# A nanobody against a bacterial dTDP-4-dehydrorhamnose 3,5-epimerase family protein

The nanobody covered a patch of this epimerase-family protein where proline-rich loops met short stretches of helix and strand. The surface offered nonpolar side chains alongside glutamine, histidine and exposed backbone groups. All structures and binding effects described here were computed, not measured.

Target sequence: MQVQKTSIPGCYQLIPLHFTDNRGSFIKTFHQQEFAQNGLETNFVESYYSISNQRVLRGLHFQVPPWDNIKLIYCLQGKVMDVVVDLRTGSPTYGKYEIFQLDSEKPGIIYIPSGVAHGFYVETGTAIMVYMSTRVHSPQHDAGIHWKSLTIPWSDPNPIISKRDQQLPLFDHISSPFRFSDTIDHN

Starting nanobody sequence: EVQLVESGGGLVQAGDSLRLSCTASGRTEYIEITAWFRQAPGKEREFVSVIKHLVRTTDYADSVRGRFSISADSAKNTVYLQMNSLKPEDTAVYYCAVTSAVNIEDVESPEYYEHWGQGTQVTVSS

Predicted starting complex, target first:
């Protein structure tokens, strides 16, 4: 497994081993010992997936403390523009975003630390996005910022968005509960 | 844990003003909603005002709307309740309460608040 830094401290791109033979492919998305050896969190307690039509945009979501979580995400089917936003006050990248092109034909995993919001836009076909989390879902702690925050260059000016996501506040209108810790990048 | 200490109560005349303070310590990053409640002798605890920190919104019980104002100073971990044009009916023990939740069904219901202060007495004489 390769661990690649992103511009956002503690946010990584993970390139899993991709094993192919005459039956198809095998991709190991989580392995406790490999994660521990790379200083990554290992206590993932919930997994789920979403199925989203073309032009759907979901996000930008996070859970607030004490239900804040670390997430693993990957695209099992389709192609998405994936976005993370650093909400950690005191981070060198506070209020910055990074964009990933996730494609089911190129195995890649995004490791998203606590205090980083996440969303995606489905570029082609139906997308299946798989999540693993270090916390169970808490509806009472589930929050987000509006997709038009921070002039994020979404390729579609009129995506398909849930009523909930349309009502999320802009980044400039929130007071973030997250604080950056220097130890995240040094482990 | 989160710990809350109210202050600023006292005895005043009808028409006077008071400012209550609620100072938080401990895990203050766990505070998303702060509310004031009050309890008069022989009555149930009632909602007064709320501030939602993430989205920076406030709301008030109808009985105090236009007279009371809630605000926050995040640098001091303190939420204020400015009480103007006080009436004898405002006489109560005032409590601050907090929750880490951003989505609760009823901000006016005490059952959704995780931590409470010990209260400060406000007495308004006629």
């Amino acid at each position: 497994m390769q661990v690649q830094k992103t511009s956002i401290p503690g946010c990584y791109q993970l390139i899993p081993l991709h094993f192919t033979d005459n039956r198809g492919s095998f991709i190991k998305t989580f392995h406790q010992q490999e994660f521990a050896q790379n200083g990554l969190e290992t206590n993932f307690v919930e997994s789920y997936y979403s199925i989203s039509n073309q032009r759907v945009l979901r996000g930008l979501h996070f859970q607030v403390p004490p239900w804040d979580n670390i997430k693993l995400i990957y695209c099992l089917q389709g192609k998405v523009m994936d976005v993370v936003v650093d909400l950690r006050t005191g981070s060198p990248t506070y209020g910055k975003y990074e964009i990933f092109q996730l494609d089911s034909e190129k195995p890649g995993i995004i490791y998203i630390p606590s205090g980083v919001a996440h969303g995606f836009y489905v570029e082609t076909g139906t997308a299946i996005m798989v999540y693993m989390s270090t916390r169970v879902h808490s509806p009472q702690h589930d929050a987000g910022i509006h997709w038009k925050s921070l002039t994020i260059p979404w390729s579609d000016p009129n995506p398909i968005i849930s009523k909930r996501d349309q009502q999320l506040p802009l980044f400039d209108h929130i007071s973030s509960p997250f604080r950056f810790s220097d130890t995240i990048d040094h482990n | 844990e989160v710990q809350l200490v109210e202050s600023g109560g006292g005895l005043v005349q009808a028409g006077d003003s008071l400012r209550l303070s609620c100072t938080a310590s401990g895990r203050t990053e766990y505070i998303e909603i702060t509310a004031w409640f009050r309890q008069a002798p022989g009555k149930e605890r009632e909602f007064v005002s709320v501030i939602k920190h993430l989205v920076r919104t406030t709301d008030y019980a109808d009985s105090v709307r236009g007279r009371f104002s809630i605000s926050a100073d995040s640098a001091k971990n303190t939420v204020y309740l400015q009480m103007n044009s006080l009436k004898p009916e405002d006489t109560a023990v005032y409590y601050c309460a907090v929750t880490s939740a951003v989505n609760i069904e009823d901000v006016e219901s005490p059952e959704y608040y995780e931590h409470w202060g010990q209260g400060t007495q406000v007495t308004v004489s006629s």

Residues are numbered sequentially along each chain, not by an antibody scheme. Every substitution was in the nanobody, and each variant was compared with the working design, the best one up to that point.

## 1. I104->K

In the presence of I104->K, in CDR3, predicted binding appeared diminished. I104 had only grazed target Q140, yet the lysine variant could not be placed reliably on the target. So light a contact did not explain the loss.

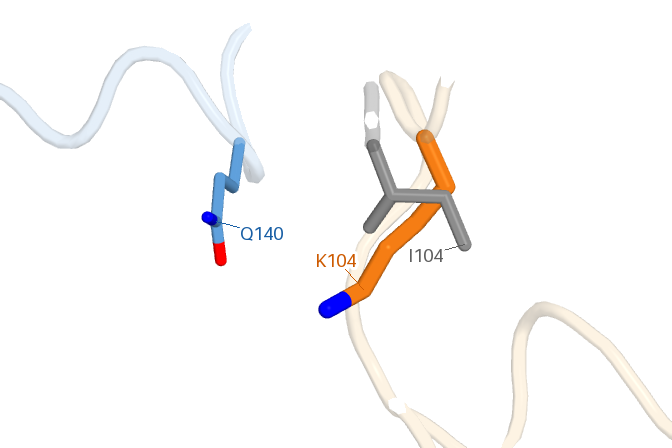
I104->K near target Q140, with the old side chain gray, the new one orange and target residues blue. These views use one predicted model apiece and draw its polar contacts as dashes; the text follows the consensus of the predictions, so the two can differ.

## 2. L54->M and N103->L

With L54->M in CDR2 and N103->L in CDR3, binding was predicted to be poorer. L54 had rested against target I174 and shared a backbone hydrogen bond with S175. N103 had hydrogen-bonded to the target backbone at P139, Q140 and D142. Leucine lacks asparagine's bonding amide, a plausible cost, but the pose was uncertain and neither substitution was isolated.

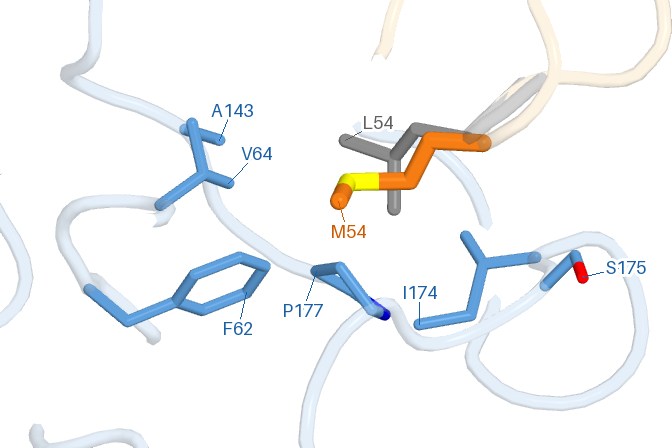
L54->M laid onto the earlier design's pose, with target F62, V64, I174 and S175.

## 3. L54->I and Y112->T

For L54->I with Y112->T, the predicted binding outlook was negative. Isoleucine branches closer to the backbone than leucine and may have fitted differently against target I174. Y112, in CDR3, had made no lasting target contact. No dependable pose emerged to separate their effects.

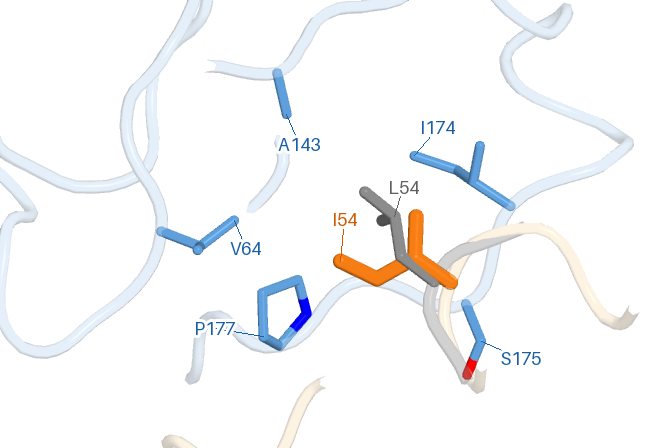
L54->I laid onto the earlier design's pose, with target V64, I174, S175 and P177.

## 4. L54->N

With L54->N alone, modelled binding appeared weaker. The variant's placement was unresolved, but a small polar amide was probably a poor substitute for leucine against nonpolar target I174.

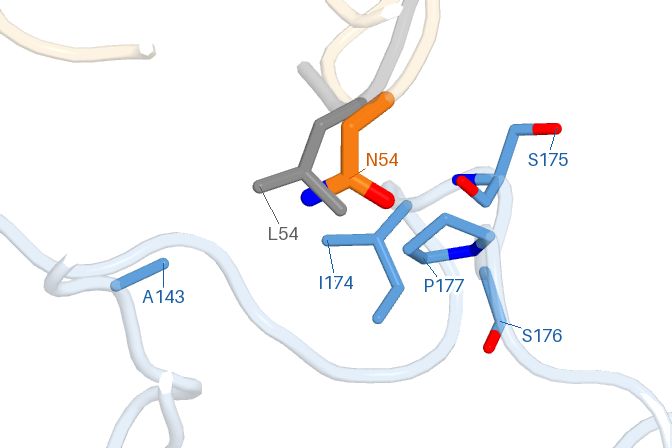
L54->N laid onto the earlier design's pose, with target I174, S175 and P177.

## 5. Y30->K and V102->A

When Y30->K in CDR1 and V102->A in CDR3 were made, binding was expected to be poorer. Y30 had lain against target P65 and P66, and V102 against target V64 and H141. Losing the ring, shortening the valine, or both could have weakened that packing, though the model gave no trustworthy pose.

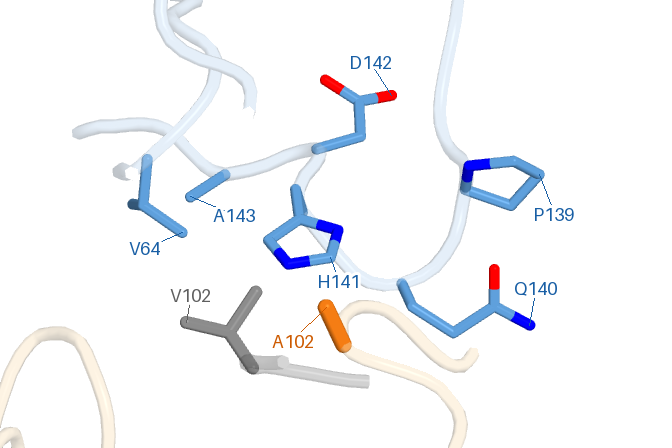
V102->A with target V64, Q140 and H141.

## 6. E32->L

The computed binding outlook for E32->L, in CDR1, was positive. The glutamate had just brushed target P177, whereas leucine settled against both V64 and P177. An uncharged side chain apparently suited these nonpolar neighbors better than a carboxylate. This variant became the working design.

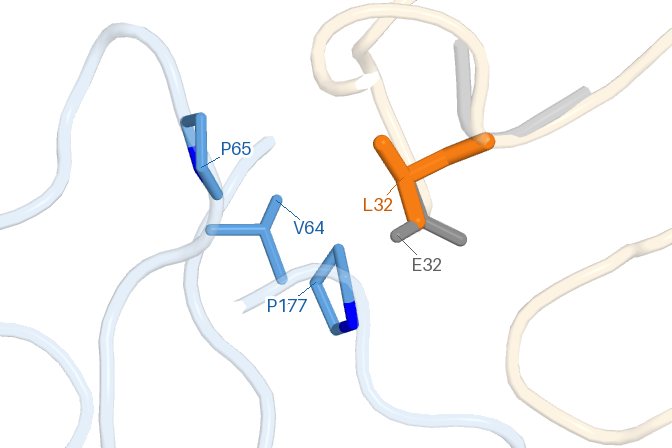
E32->L with target V64, P65 and P177.

## 7. Y30->P and A101->T

In the presence of Y30->P and A101->T, predicted binding appeared greatly diminished, and the pose became uncertain. Proline removed the aromatic ring that had met target P65 and P66 and would restrict the CDR1 backbone. Threonine added bulk in CDR3 where A101 had sat against target Q140. Either could have contributed.

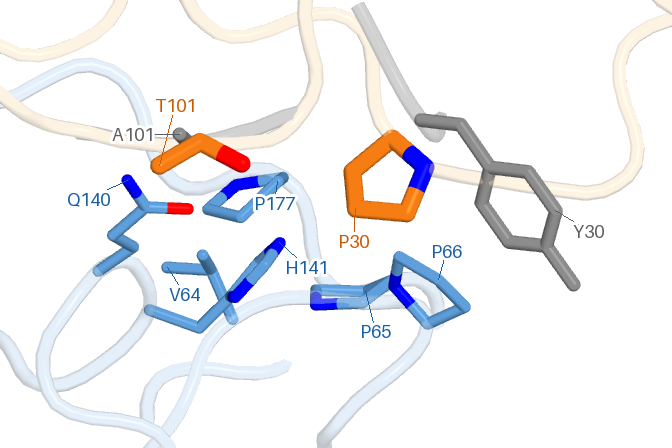
Y30->P and A101->T laid onto the earlier design's pose, with target P65, P66 and Q140.

## 8. R56->A and S100->Y

With R56->A in CDR2 and S100->Y in CDR3, binding was predicted to be much poorer. In the working design, R56 had only skimmed target D172 through S175, while S100 had hydrogen-bonded to target H141. A large ring in serine's place may have disrupted that bond, but the variant had no reliable pose and the substitutions were not separated.

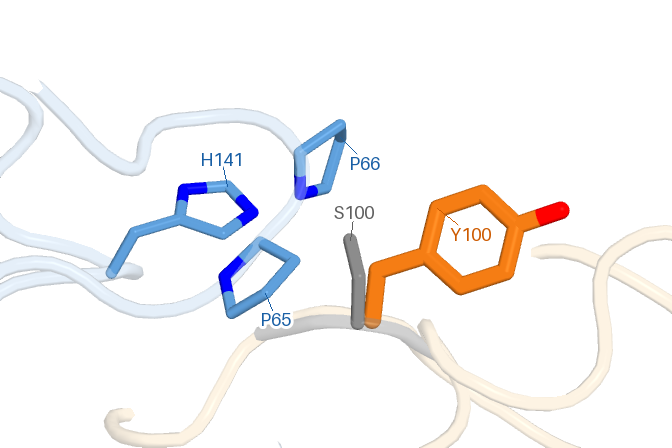
S100->Y with target P65, P66 and H141.

## 9. E29->D and L32->Q

For E29->D and L32->Q, both in CDR1, the predicted binding outlook was positive. D29 remained at the fringe of target P65 and P177, and Q32 kept leucine's contacts with target V64 and P177. Nanobody V55 lost its contact with target P169. These contacts did not explain the gain, although they suggested that position 32 could accept a neutral polar residue. Both substitutions entered the working design.

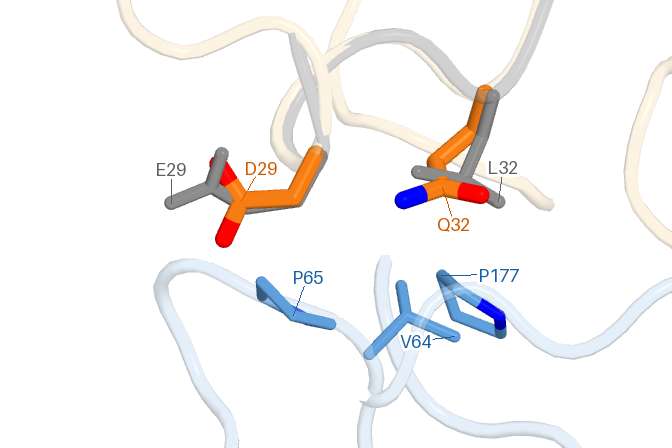
L32->Q and E29->D with target V64, P65 and P177.

## 10. L54->Y and R56->V

With L54->Y and R56->V, modelled binding appeared enhanced. Y54 kept leucine's contact with target I174 and the backbone bond to S175. It also reached target F62, P169 and P177 and hydrogen-bonded to the backbone of G144. V56 gave up arginine's bond to the target I174 backbone and its contact with S175, while nanobody V55 regained target P169.

A ring filling a nonpolar site, with a hydroxyl able to bond there, was the likeliest explanation, though tyrosine was not tested alone. Both substitutions were carried forward.

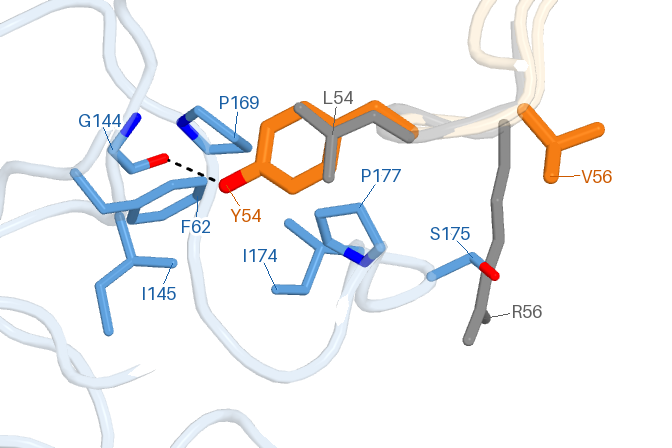
L54->Y and R56->V with target F62, G144, P169, I174, S175 and P177.

## 11. Y30->N and A101->T

When Y30->N and A101->T were made, binding was expected to be much poorer. N30 still met target P65 and P66, and T101 still met target Q140, so the contact partners did not account for the drop. Asparagine may have covered the prolines less well, or threonine, also present in variant 7, may have crowded Q140.

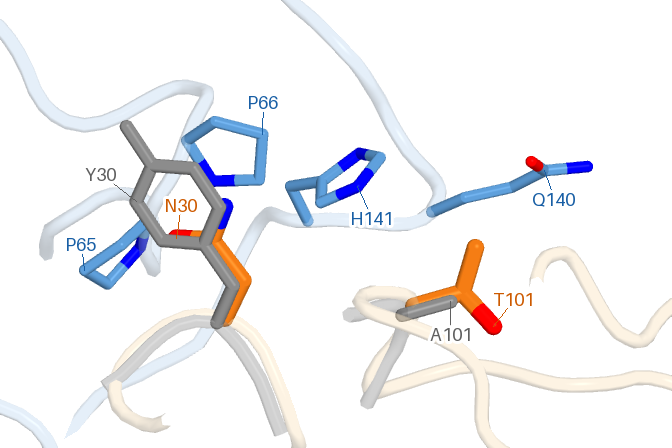
Y30->N and A101->T with target P65, P66 and Q140.

## 12. Y54->R and Y112->W

The computed binding outlook for Y54->R with Y112->W was strongly negative, and no convincing pose was found. Arginine would bring a charge among target F62, P169, I174 and P177, where the tyrosine ring had nestled. That was the more apparent liability, since Y112 had only brushed target Q140, but tryptophan could have contributed.

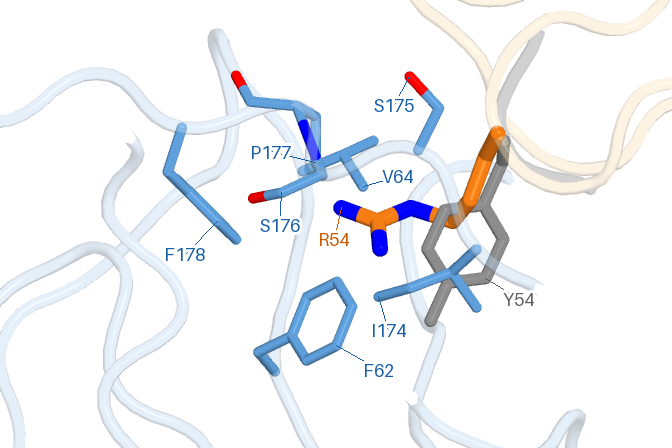
Y54->R laid onto the earlier design's pose, with target F62, I174, S175 and P177.

## 13. S100->H and Y112->H

In the presence of S100->H and Y112->H, predicted binding appeared diminished. H100 leaned against target P66 and bonded to target H141 through its own backbone, in place of serine's side-chain bond. H112 lost the faint contact with target Q140. The small hydroxyl may have served better at position 100, though the two effects were not separated.

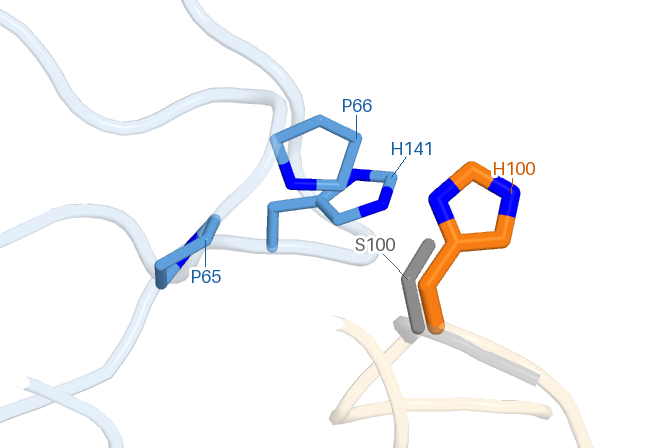
S100->H with target P65, P66 and H141.

## 14. D29->M and N103->Y

With D29->M and N103->Y, binding was predicted to be much poorer. M29 still grazed target P65 but no longer P177 or R179. Y103 kept the backbone bond with target Q140 but lost asparagine's packing there and its bonds to the P139 and D142 backbone. Nanobody Y54 gained contact with target A143. The missing amide bonds were the likelier cause, consistent with variant 2.

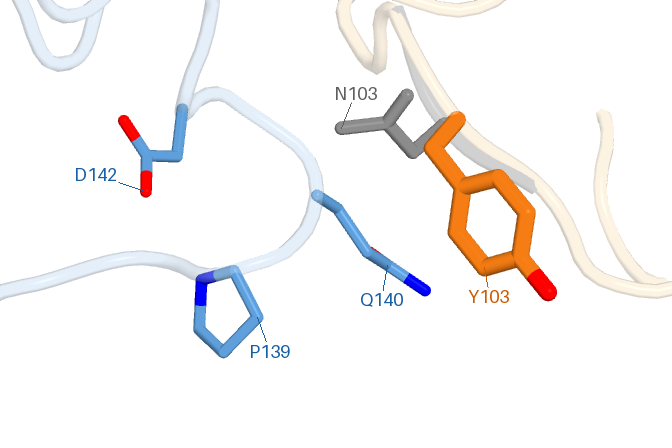
N103->Y with target P139, Q140 and D142.

## 15. S100->V

For S100->V alone, the predicted binding outlook was strongly negative. Valine touched target P66 but lost the hydrogen bond to H141. Together with the tyrosine and histidine variants, this suggested that extra bulk at position 100 could not make up for serine's small hydroxyl.

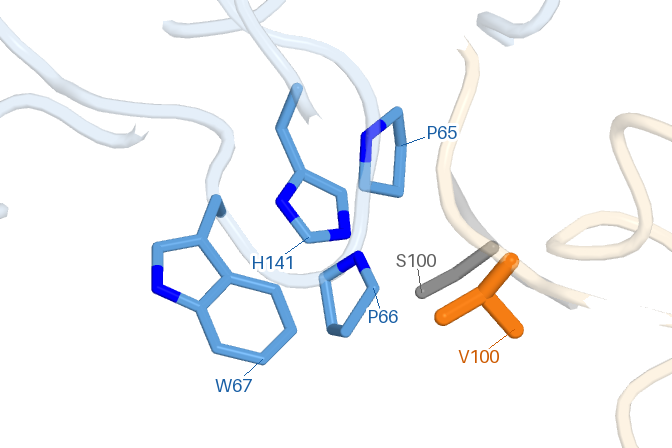
S100->V with target P65, P66, W67 and H141.

## What the predictions favored

The best design was variant 10, carrying E29->D, E32->Q, L54->Y and R56->V relative to the start. Its predicted binding was far better than the starting nanobody's, and its interface was modelled with confidence.

Final nanobody sequence: EVQLVESGGGLVQAGDSLRLSCTASGRTDYIQITAWFRQAPGKEREFVSVIKHYVVTTDYADSVRGRFSISADSAKNTVYLQMNSLKPEDTAVYYCAVTSAVNIEDVESPEYYEHWGQGTQVTVSS

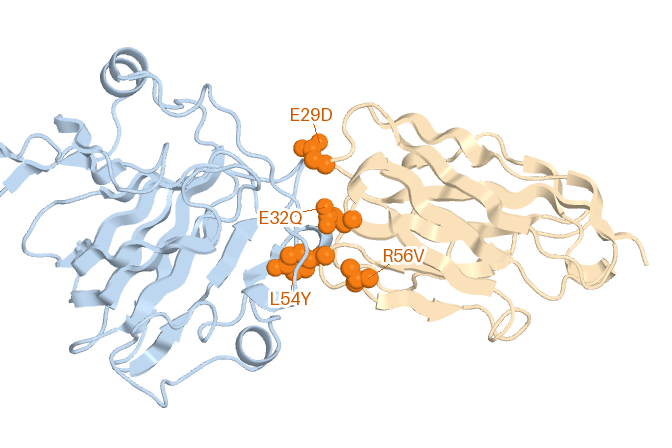
The final complex, with the target pale blue, the nanobody pale orange and side chains differing from the start as orange spheres.

In CDR2, the predictions favored tyrosine at position 54, its ring among target F62, P169, I174 and P177 and its hydroxyl within reach of the G144 backbone. V55 added contact with target P169, and position 56 did not need arginine once Y54 was present. In CDR1, they favored keeping Y30 against the target prolines and an uncharged residue at position 32 beside target V64.

CDR3 fared best unchanged, with S100 bonding to target H141, compact A101 against Q140, V102 against V64 and H141, and N103 bonding to the target backbone. The predictions argued against valine or larger residues at 100, asparagine or arginine at 54, lysine at 104, and loss of the amide at 103. The evidence for keeping Y30, A101, V102 and N103 came only from paired substitutions and was correspondingly less certain.